# Changing a minibinder against octopus profilin

The target is profilin from octopus.

Target sequence: MNSLAFAPASHYHQNSSWKKWLEHLLKNFKNLELREAGLVLHSGLTLSRSKGFKITNKELQHIGNCFCDPTIELISLNGITYCIKVFTPTQLVAFNGARYVVISKTQSMFIILLCSSPKKSRALSDWLKIAASKIIDPQP

Starting binder sequence: MEEEIDYFYERYKAYRRENGLAVATREEFAALFREYVADEGEAVLRMSPEEILSDVLVRAAAANMYKLYMGGSVEEYLRELRAVKRQR

Folding the sequences together gives this model.
Amino acid sequence: MNSLAFAPASHYHQNSSWKKWLEHLLKNFKNLELREAGLVLHSGLTLSRSKGFKITNKELQHIGNCFCDPTIELISLNGITYCIKVFTPTQLVAFNGARYVVISKTQSMFIILLCSSPKKSRALSDWLKIAASKIIDPQP
Amino acid sequence: MEEEIDYFYERYKAYRRENGLAVATREEFAALFREYVADEGEAVLRMSPEEILSDVLVRAAAANMYKLYMGGSVEEYLRELRAVKRQR
């Protein structure tokens, strides 16, 4: 299982594979203080999430709007507001003091990582940009 | 630089094993360490060994996740990382 593949007809069946991916991610990035992570389809369906990860439909819709409207400067996650400091069409990084969120947009989902080691935010965001680019549309 | 690589590689291995995580080869680790030092430049001379180890552990974790889930090598990961850095 060397790469993650995503197919609309089978994404329910891939939820356990994404859960293992998230568990390894949290374990591997323990020293980044990666606290929460979520894989959320653009439609609003959560494929997998860490314990404690929460996002409302309103928060998710707003995050989606940020990728279409670069003038938006703020996002919220679980009621906490973050200021966007880094933005591209496929990734944003937002901060609230010592906490930060990295969000990558793929064709089908948002990968949302919540961390509390801001000095290491670039290393995490670079890795996630690479990881997100390898997630491909479902094959027929 | 080989002495520094050996010093940090032993501590990297200890950390990974204590946490039940796979250990890269010395050659893979050395490539990651050299990339880290190149990125930090002279700033690394002002860092404690603990700070350096902490940063290198993150780089190694990133490469491990790439190998496991994206089907690549450490060298492929470093090529992708350099491409991302050039776009900034």
């Amino acid at each position: 299982m060397n790469s993650l593949a995503f197919a609309p007809a089978s994404h329910y069946h891939q939820n356990s594979s994404w859960k293992k991916w998230l568990e390894h991610l949290l374990k591997n990035f323990k020293n980044l203080e990666l606290r929460e992570a979520g894989l959320v389809l653009h439609s609003g369906l959560t494929l997998s999430r860490s314990k404690g990860f929460k996002i409302t439909n309103k928060e998710l819709q707003h995050i989606g709007n940020c990728f279409c409207d670069p003038t938006i400067e703020l996002i919220s996650l679980n009621g906490i507001t973050y200021c966007i400091k880094v933005f591209t069409p496929t990734q944003l990084v937002a901060f609230n003091g010592a906490r930060y969120v990295v969000i990558s947009k793929t064709q089908s989902m948002f990968i949302i990582l919540l961390c509390s080691s801001p000095k290491k935010s670039r290393a995490l965001s670079d890795w996630l940009k690479i990881a997100a680019s390898k997630i491909i549309d479902p094959q027929p | 630089m080989e002495e520094e690589i050996d010093y940090f590689y032993e501590r990297y291995k200890a950390y990974r094993r204590e946490n039940g995580l796979a250990v890269a080869t010395r050659e893979e680790f050395a490539a990651l360490f050299r990339e880290y030092v190149a990125d930090e430049g002279e700033a690394v001379l002002r860092m404690s060994p603990e700070e350096i180890l902490s940063d290198v552990l993150v780089r190694a974790a990133a490469a491990n996740m790439y190998k496991l889930y994206m089907g690549g090598s450490v060298e492929e990961y470093l090529r992708e990382l350099r491409a991302v850095k050039r776009q900034r």

All structures and binding effects described here come from computation, not from experiment.

## 1. Candidate N64D

In helix 4 of the binder, Asn64 only grazes target Asn28. Changing it to aspartate leaves predicted binding about the same. Asp64 packs against Asn28 and hydrogen-bonds to it, but this brings no clear benefit, and the starting design remains the template.

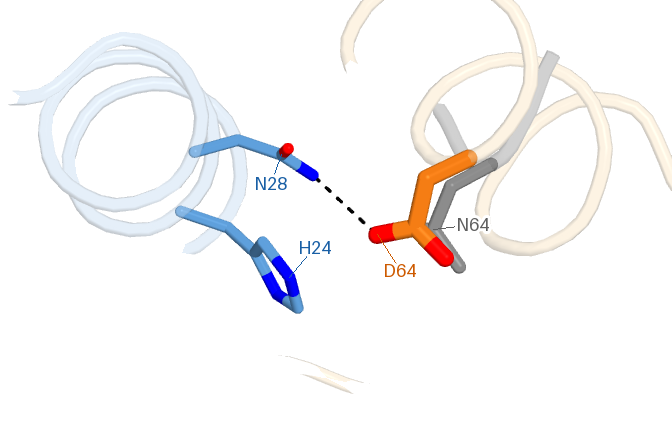
N64D near target His24 and Asn28, with the old side chain gray, the new one orange and target residues blue. Here and below, any dashes link polar atoms that lie close in one sampled model; the discussion ignores those that don't recur across predictions.

## 2. Candidate R88A

The binder's last residue, Arg88, forms a salt bridge with target Asp126 and lies against the like-charged Arg122. Alanine here is predicted to impair binding. It barely reaches Arg122 and loses the bridge, suggesting that arginine's contacts outweigh the nearby repulsion.

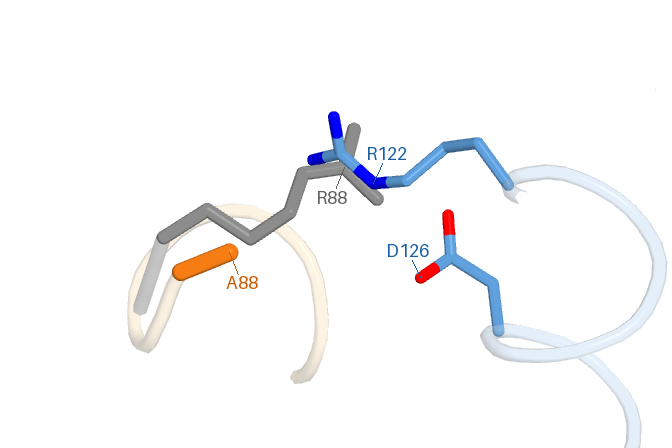
R88A with target Arg122 and Asp126.

## 3. Candidate E76D

Glu76, in binder helix 5, has no steady contact with the target. The aspartate version is a better predicted binder and becomes the template. Asp76 makes no steady contact either, so the contacts do not explain the gain.

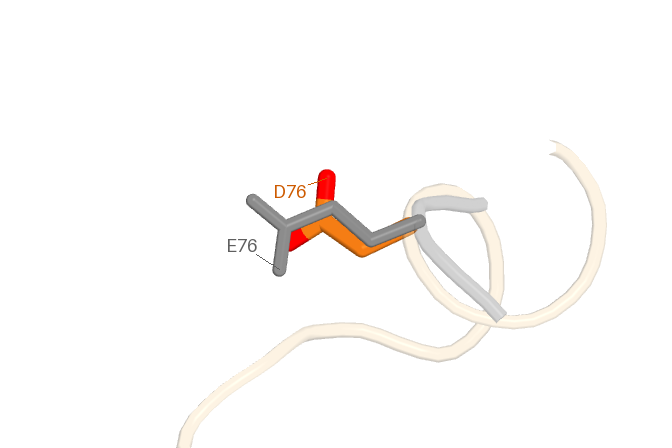
E76D, with no target residue close enough to be drawn.

## 4. Candidate L57W+L81E

Binder Leu57, in helix 4, brushes target Asn31, while Leu81, in helix 5, packs against target Asp126. Together the changes are predicted to impair binding severely. Trp57 adds no contact, and Glu81 leaves Asp126, only grazing target Ile130. Repulsion between the two carboxylates may contribute. Binder Ser54 also loses its hydrogen bond to Asn31.

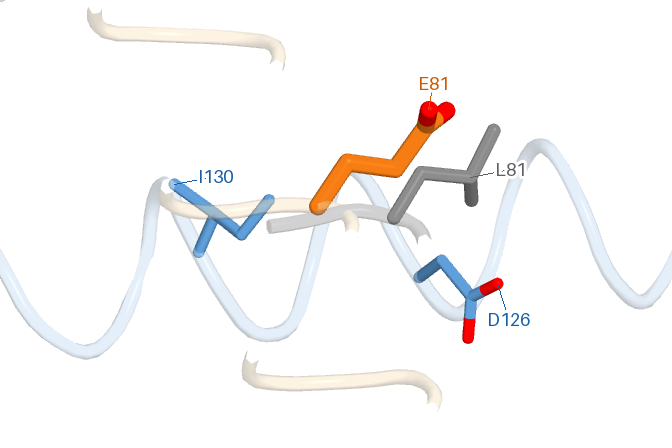
L81E with target Asp126 and Ile130.

## 5. Candidate Y15E+L21Y

Tyr15, in binder helix 1, lightly touches target Lys30 and Asn31, and Leu21, in the following loop, rests on target Lys27 and Asn28. The result is a much poorer predicted binder. Glu15 has no steady partner. Tyr21 packs on Lys27 and hydrogen-bonds to its backbone, but leaves Asn28, and binder Gly20 loses its own bond to Lys27. The larger ring may unsettle this loop, though either change could be responsible.

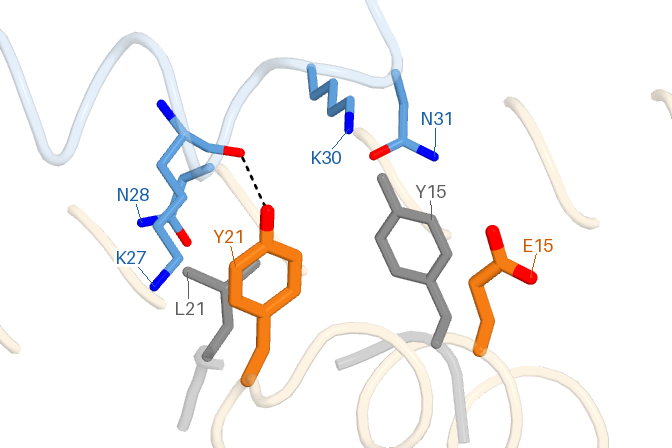
L21Y and Y15E with target Lys27, Asn28, Lys30 and Asn31.

## 6. Candidate S48A+R59Y

Neither Ser48, in a binder loop, nor Arg59, in helix 4, touches the target steadily. This pair is predicted to improve binding, and both changes enter the template. Ala48 still has no partner, Tyr59 just reaches target Ala123, and binder Asn64 now packs against target Asn28. A slightly snugger fit may help, but neither change can be credited alone.

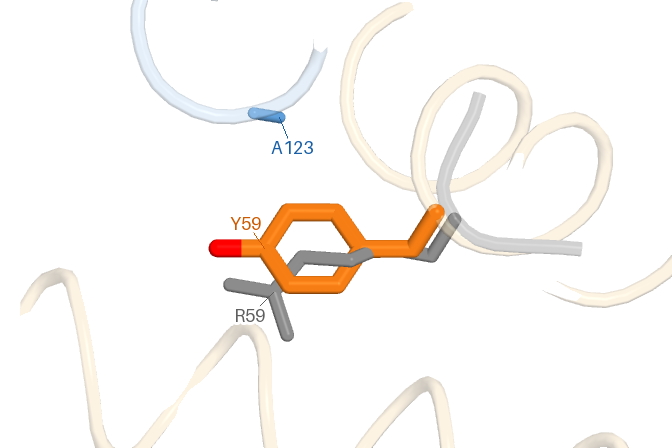
R59Y with target Ala123.

## 7. Candidate R16F+M65R+L68Q

Binder Arg16, in helix 1, hydrogen-bonds to target Asn28. In helix 4, Met65 nestles among target Trp21, His24, Leu25, Asn28 and Trp127, and Leu68 skims His24. This candidate is a far poorer predicted binder. It cannot be placed on the target with confidence, so its contacts are unknown. Putting a charge into Met65's largely hydrophobic pocket is a plausible cause, and phenylalanine cannot replace Arg16's hydrogen bond.

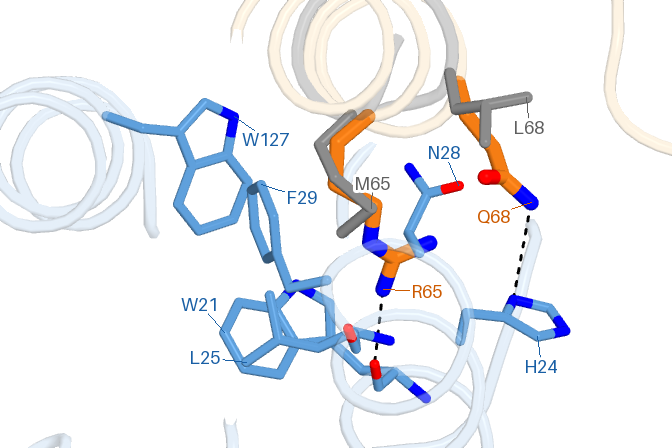
M65R and L68Q with target Trp21, His24, Leu25, Asn28, Phe29 and Trp127.

## 8. Candidate E40K+E51Y+M70F

Glu40, in binder helix 2, has no steady target contact. In helix 4, Glu51 forms a salt bridge with target Lys119, and Met70 lies against target Trp127, Ala131 and Lys134. The three changes are predicted to impair binding greatly. Lys40 and Tyr51 find no partners, Phe70 trades Trp127 for Ile135, and binder Met65 slips off target Trp21. The lost bridge and altered packing may both matter.

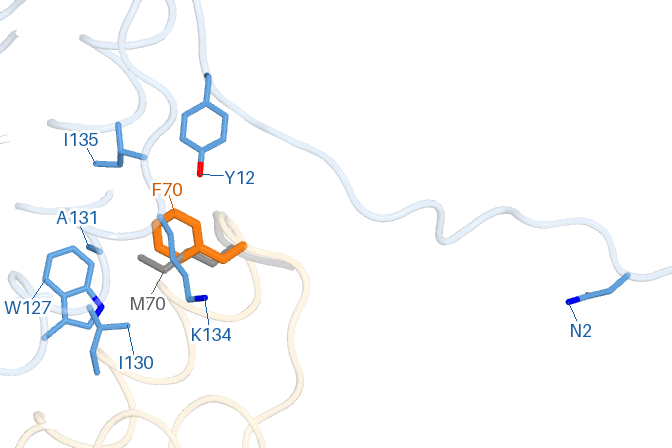
M70F with target Trp127, Ile130, Ala131, Lys134 and Ile135.

## 9. Candidate Y69F

Tyr69, in binder helix 4, packs against target Trp21 and His24 and hydrogen-bonds to the histidine. Removing its hydroxyl gives a poorer predicted binder. Phe69 keeps both packing partners but loses the bond, and binder Asn64 stops packing on target Asn28. The hydroxyl seems useful in this template.

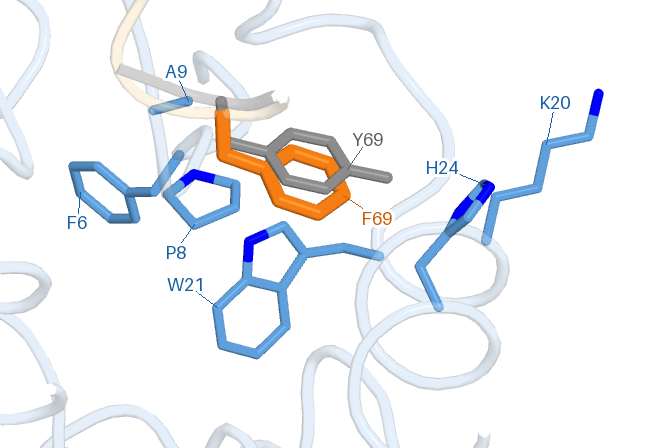
Y69F with target Lys20, Trp21 and His24.

## 10. Candidate R88N

This change returns to binder Arg88, which pairs with target Asp126 beside Arg122. Asparagine is predicted to impair binding. It only brushes target Lys129. As with alanine, a shorter, neutral side chain loses the salt bridge, suggesting that reach and positive charge both count.

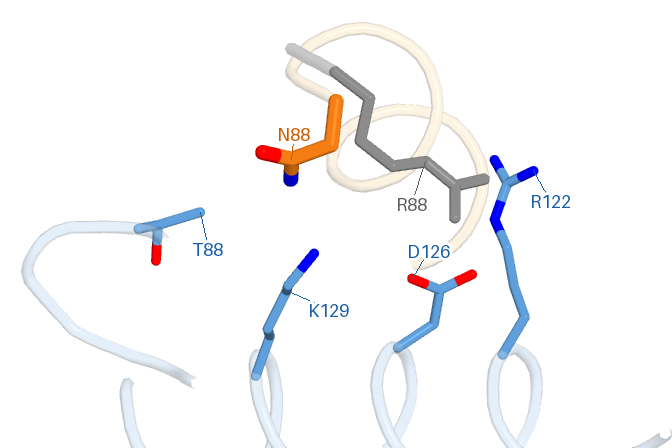
R88N with target Arg122, Asp126 and Lys129.

## 11. Candidate Y15E+L57R+A61L

Binder Tyr15 grazes target Lys30 and Asn31, Leu57 grazes Asn31, and Ala61, in helix 4, sits against target Asn28 and Phe29. The combination makes a much poorer predicted binder. Glu15 and Arg57 have no steady partners, and Leu61 keeps Phe29 but swaps Asn28 for Leu32. Despite some new contacts elsewhere, binder Arg16, Asn19 and Gly20 lose their hydrogen bonds to target Asn28, Lys30 and Lys27, respectively. Extra bulk at 61 may pry this edge open.

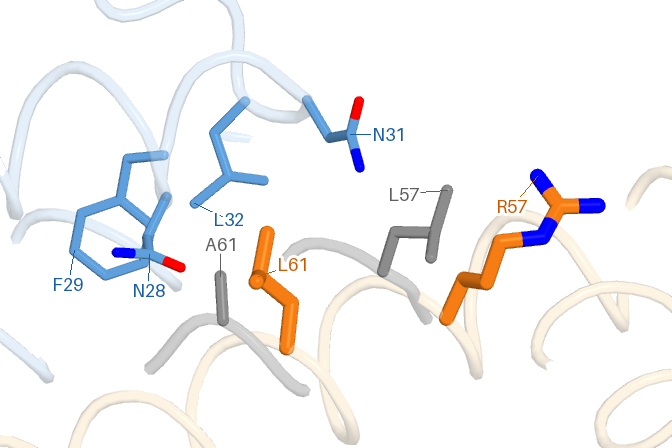
A61L and L57R with target Asn28, Phe29, Asn31 and Leu32.

## 12. Candidate L57R+A61L+L68I

Binder Leu57, near target Asn31, and Ala61, against target Asn28 and Phe29, now change along with Leu68, which skims target His24. This set is predicted to impair binding, though less than the previous one. Ile68 packs against target Phe6 and His24, Leu61 touches only Phe29, and Arg57 has no partner. The same three hydrogen bonds vanish, pointing to the shared L57R+A61L pair. Keeping Tyr15 or adding Ile68 may soften the loss.

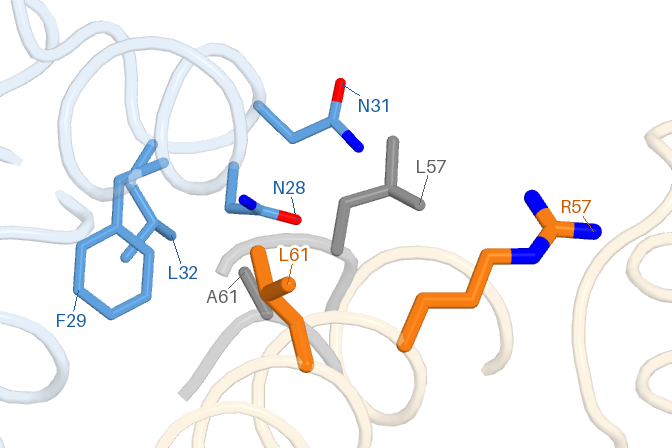
A61L and L57R alongside target Asn28, Phe29, Asn31 and Leu32.

## 13. Candidate E40L+L81F

Binder Glu40 has no steady target partner, whereas Leu81 rests on target Asp126. A much poorer predicted binder results. Leu40 makes no contact and Phe81 still meets Asp126, but the binder shifts on the target, and its Met70 leaves target Trp127. The ring may be too bulky here, although E40L could also affect the fold.

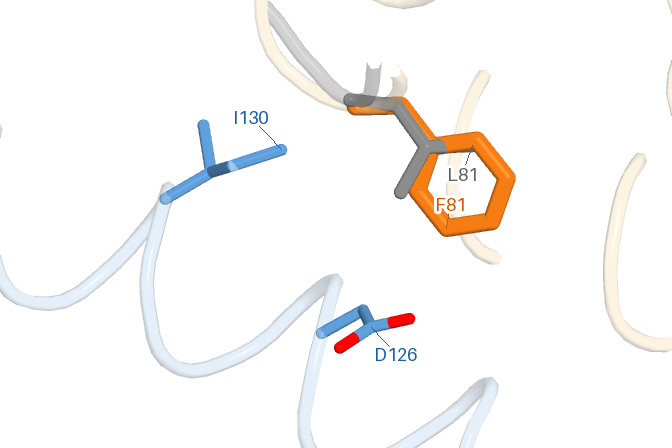
L81F with target Asp126 and Ile130.

## 14. Candidate D55V+A61I

In binder helix 4, Asp55 forms a salt bridge with target Lys120, and Ala61 meets target Asn28 and Phe29. Changing both is predicted to impair binding sharply. Val55 loses the bridge. Ile61 keeps alanine's partners, yet binder Asn19, Gly20 and Ser54 lose their hydrogen bonds to the target. New packing elsewhere apparently cannot repay these polar losses.

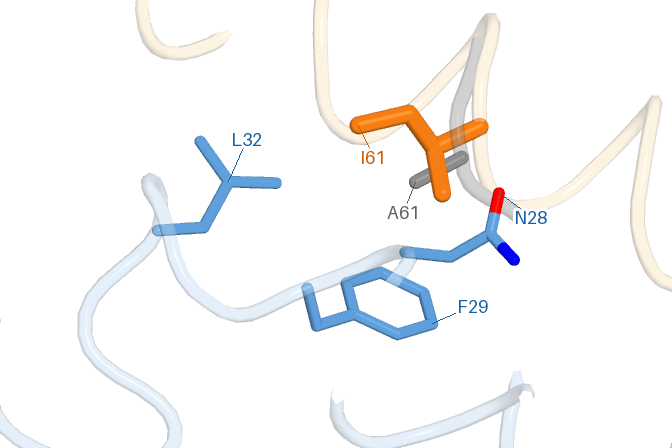
A61I with target Asn28, Phe29 and Leu32.

## 15. Candidate V58Y+L81E

Val58, in binder helix 4, packs against target Phe29, Leu32 and Lys120, and Leu81 against target Asp126. The pair yields a far poorer predicted binder. Tyr58 exchanges Lys120 for Ala123 and hydrogen-bonds to its backbone. Glu81 again leaves Asp126, and binder Tyr77 loses target Ile130. Charge repulsion at 81 is again plausible, but the bulk of Tyr58 may contribute.

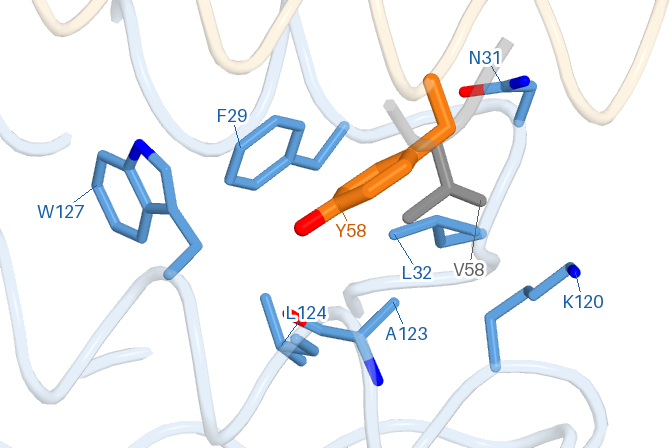
V58Y with target Phe29, Leu32, Lys120 and Ala123.

## 16. Candidate L57N+A61T

Binder Leu57 lightly touches target Asn31, and Ala61 fits against target Asn28 and Phe29. These polar replacements are predicted to impair binding substantially. Both keep the same partners, but binder Arg16 and Asn19 lose their hydrogen bonds, and Ala62 comes off Phe29. Every larger residue tried at 61 accompanies broken bonds along this edge, which suggests limited room, though none is tested alone.

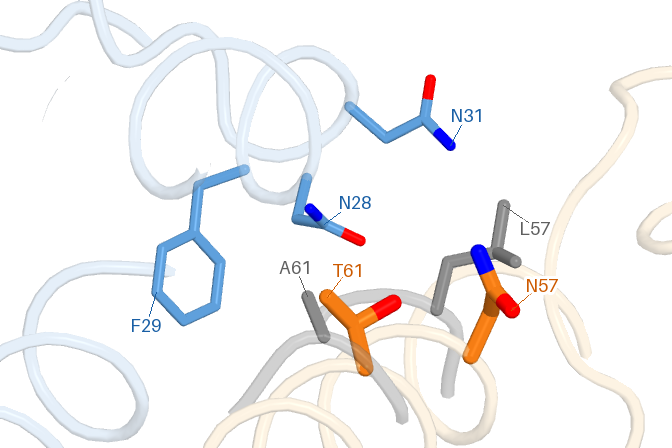
A61T and L57N with target Asn28, Phe29 and Asn31.

## 17. Candidate Y77F+E80R+L81I

In binder helix 5, Tyr77 packs against target Trp127 and Ile130, Glu80 touches Ile130 and forms a salt bridge with target Lys134, and Leu81 meets target Asp126. The triple change produces a much poorer predicted binder. Ile81 adds contact with Ile130, but Phe77 leaves Trp127 and Arg80 puts a positive charge beside Lys134. Turning attraction into repulsion probably accounts for part of the loss.

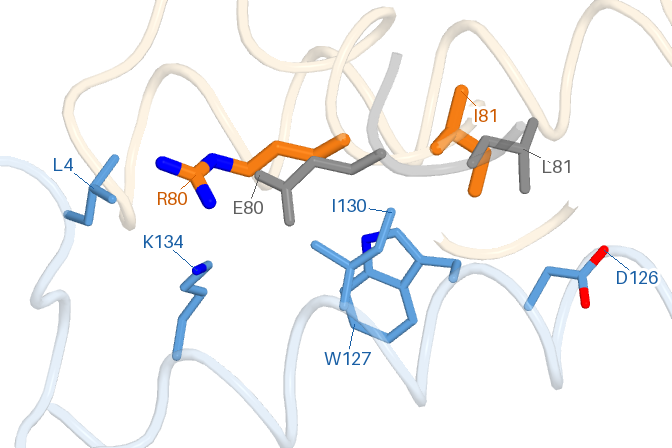
E80R and L81I with target Asp126, Trp127, Ile130 and Lys134.

## 18. Candidate N64D+Y69F+M70Q

In the template, binder Asn64 packs and hydrogen-bonds with target Asn28. Tyr69 lies against target Trp21 and His24, bonding to the latter, and Met70 touches target Trp127, Ala131 and Lys134. Together the changes are predicted to improve binding, and all three are kept.

Asp64 retains both Asn28 contacts, Phe69 loses the hydrogen bond, and Gln70 touches only Lys134. Binder Tyr15 gains a bond to the backbone of target Lys30, and both Tyr15 and Leu57 now pack on target Leu32, while binder Asn19 and Ser54 lose their bonds. The binder may be settling into a better fit. Alone, N64D is neutral in an earlier template and Y69F is unfavorable, so the gain could come from M70Q or from the combination.

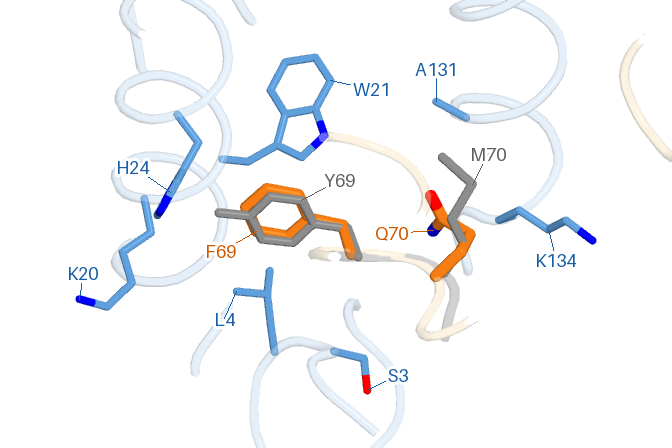
Y69F and M70Q with target Trp21, His24, Ala131 and Lys134.

## What this target wants from a binder

The best design carries S48A+R59Y+N64D+Y69F+M70Q+E76D. It is a far better predicted binder than the start, with a confidently modelled interface.

Final binder sequence: MEEEIDYFYERYKAYRRENGLAVATREEFAALFREYVADEGEAVLRMAPEEILSDVLVYAAAADMYKLFQGGSVEDYLRELRAVKRQR

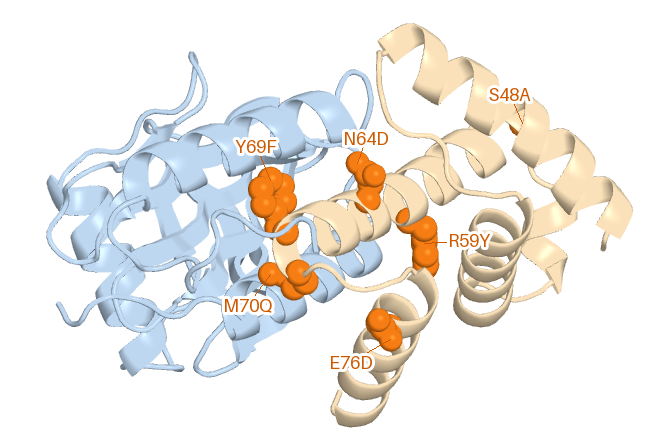
The final complex, with the target pale blue, the binder pale orange and side chains that differ from the start as orange spheres.

The predictions favor a hydrophobic center on binder helix 4. Met65 fills the pocket around target Trp21, His24, Leu25 and Trp127, an aromatic ring at 69 covers Trp21 and His24, and small Ala61 and Ala62 sit close to the target. On helix 5, binder Tyr77, Leu81 and Val84 cover target Ile130 and its neighbors.

Around this center, they favor complementary charges: binder Asp55 with target Lys120, Glu80 with Lys134, and Arg88 with Asp126. The last is best supported, since it is tested by single changes. Binder Tyr15, Arg16, Gly20 and Leu21 hold the target edge from Lys27 to Leu32 through hydrogen bonds and packing.

The predictions disfavor a short, neutral residue at binder position 88. With less certainty, because these changes come in groups, they also disfavor anything larger than alanine at 61, a positive charge at 65 or 80, and an acid or a ring at 81.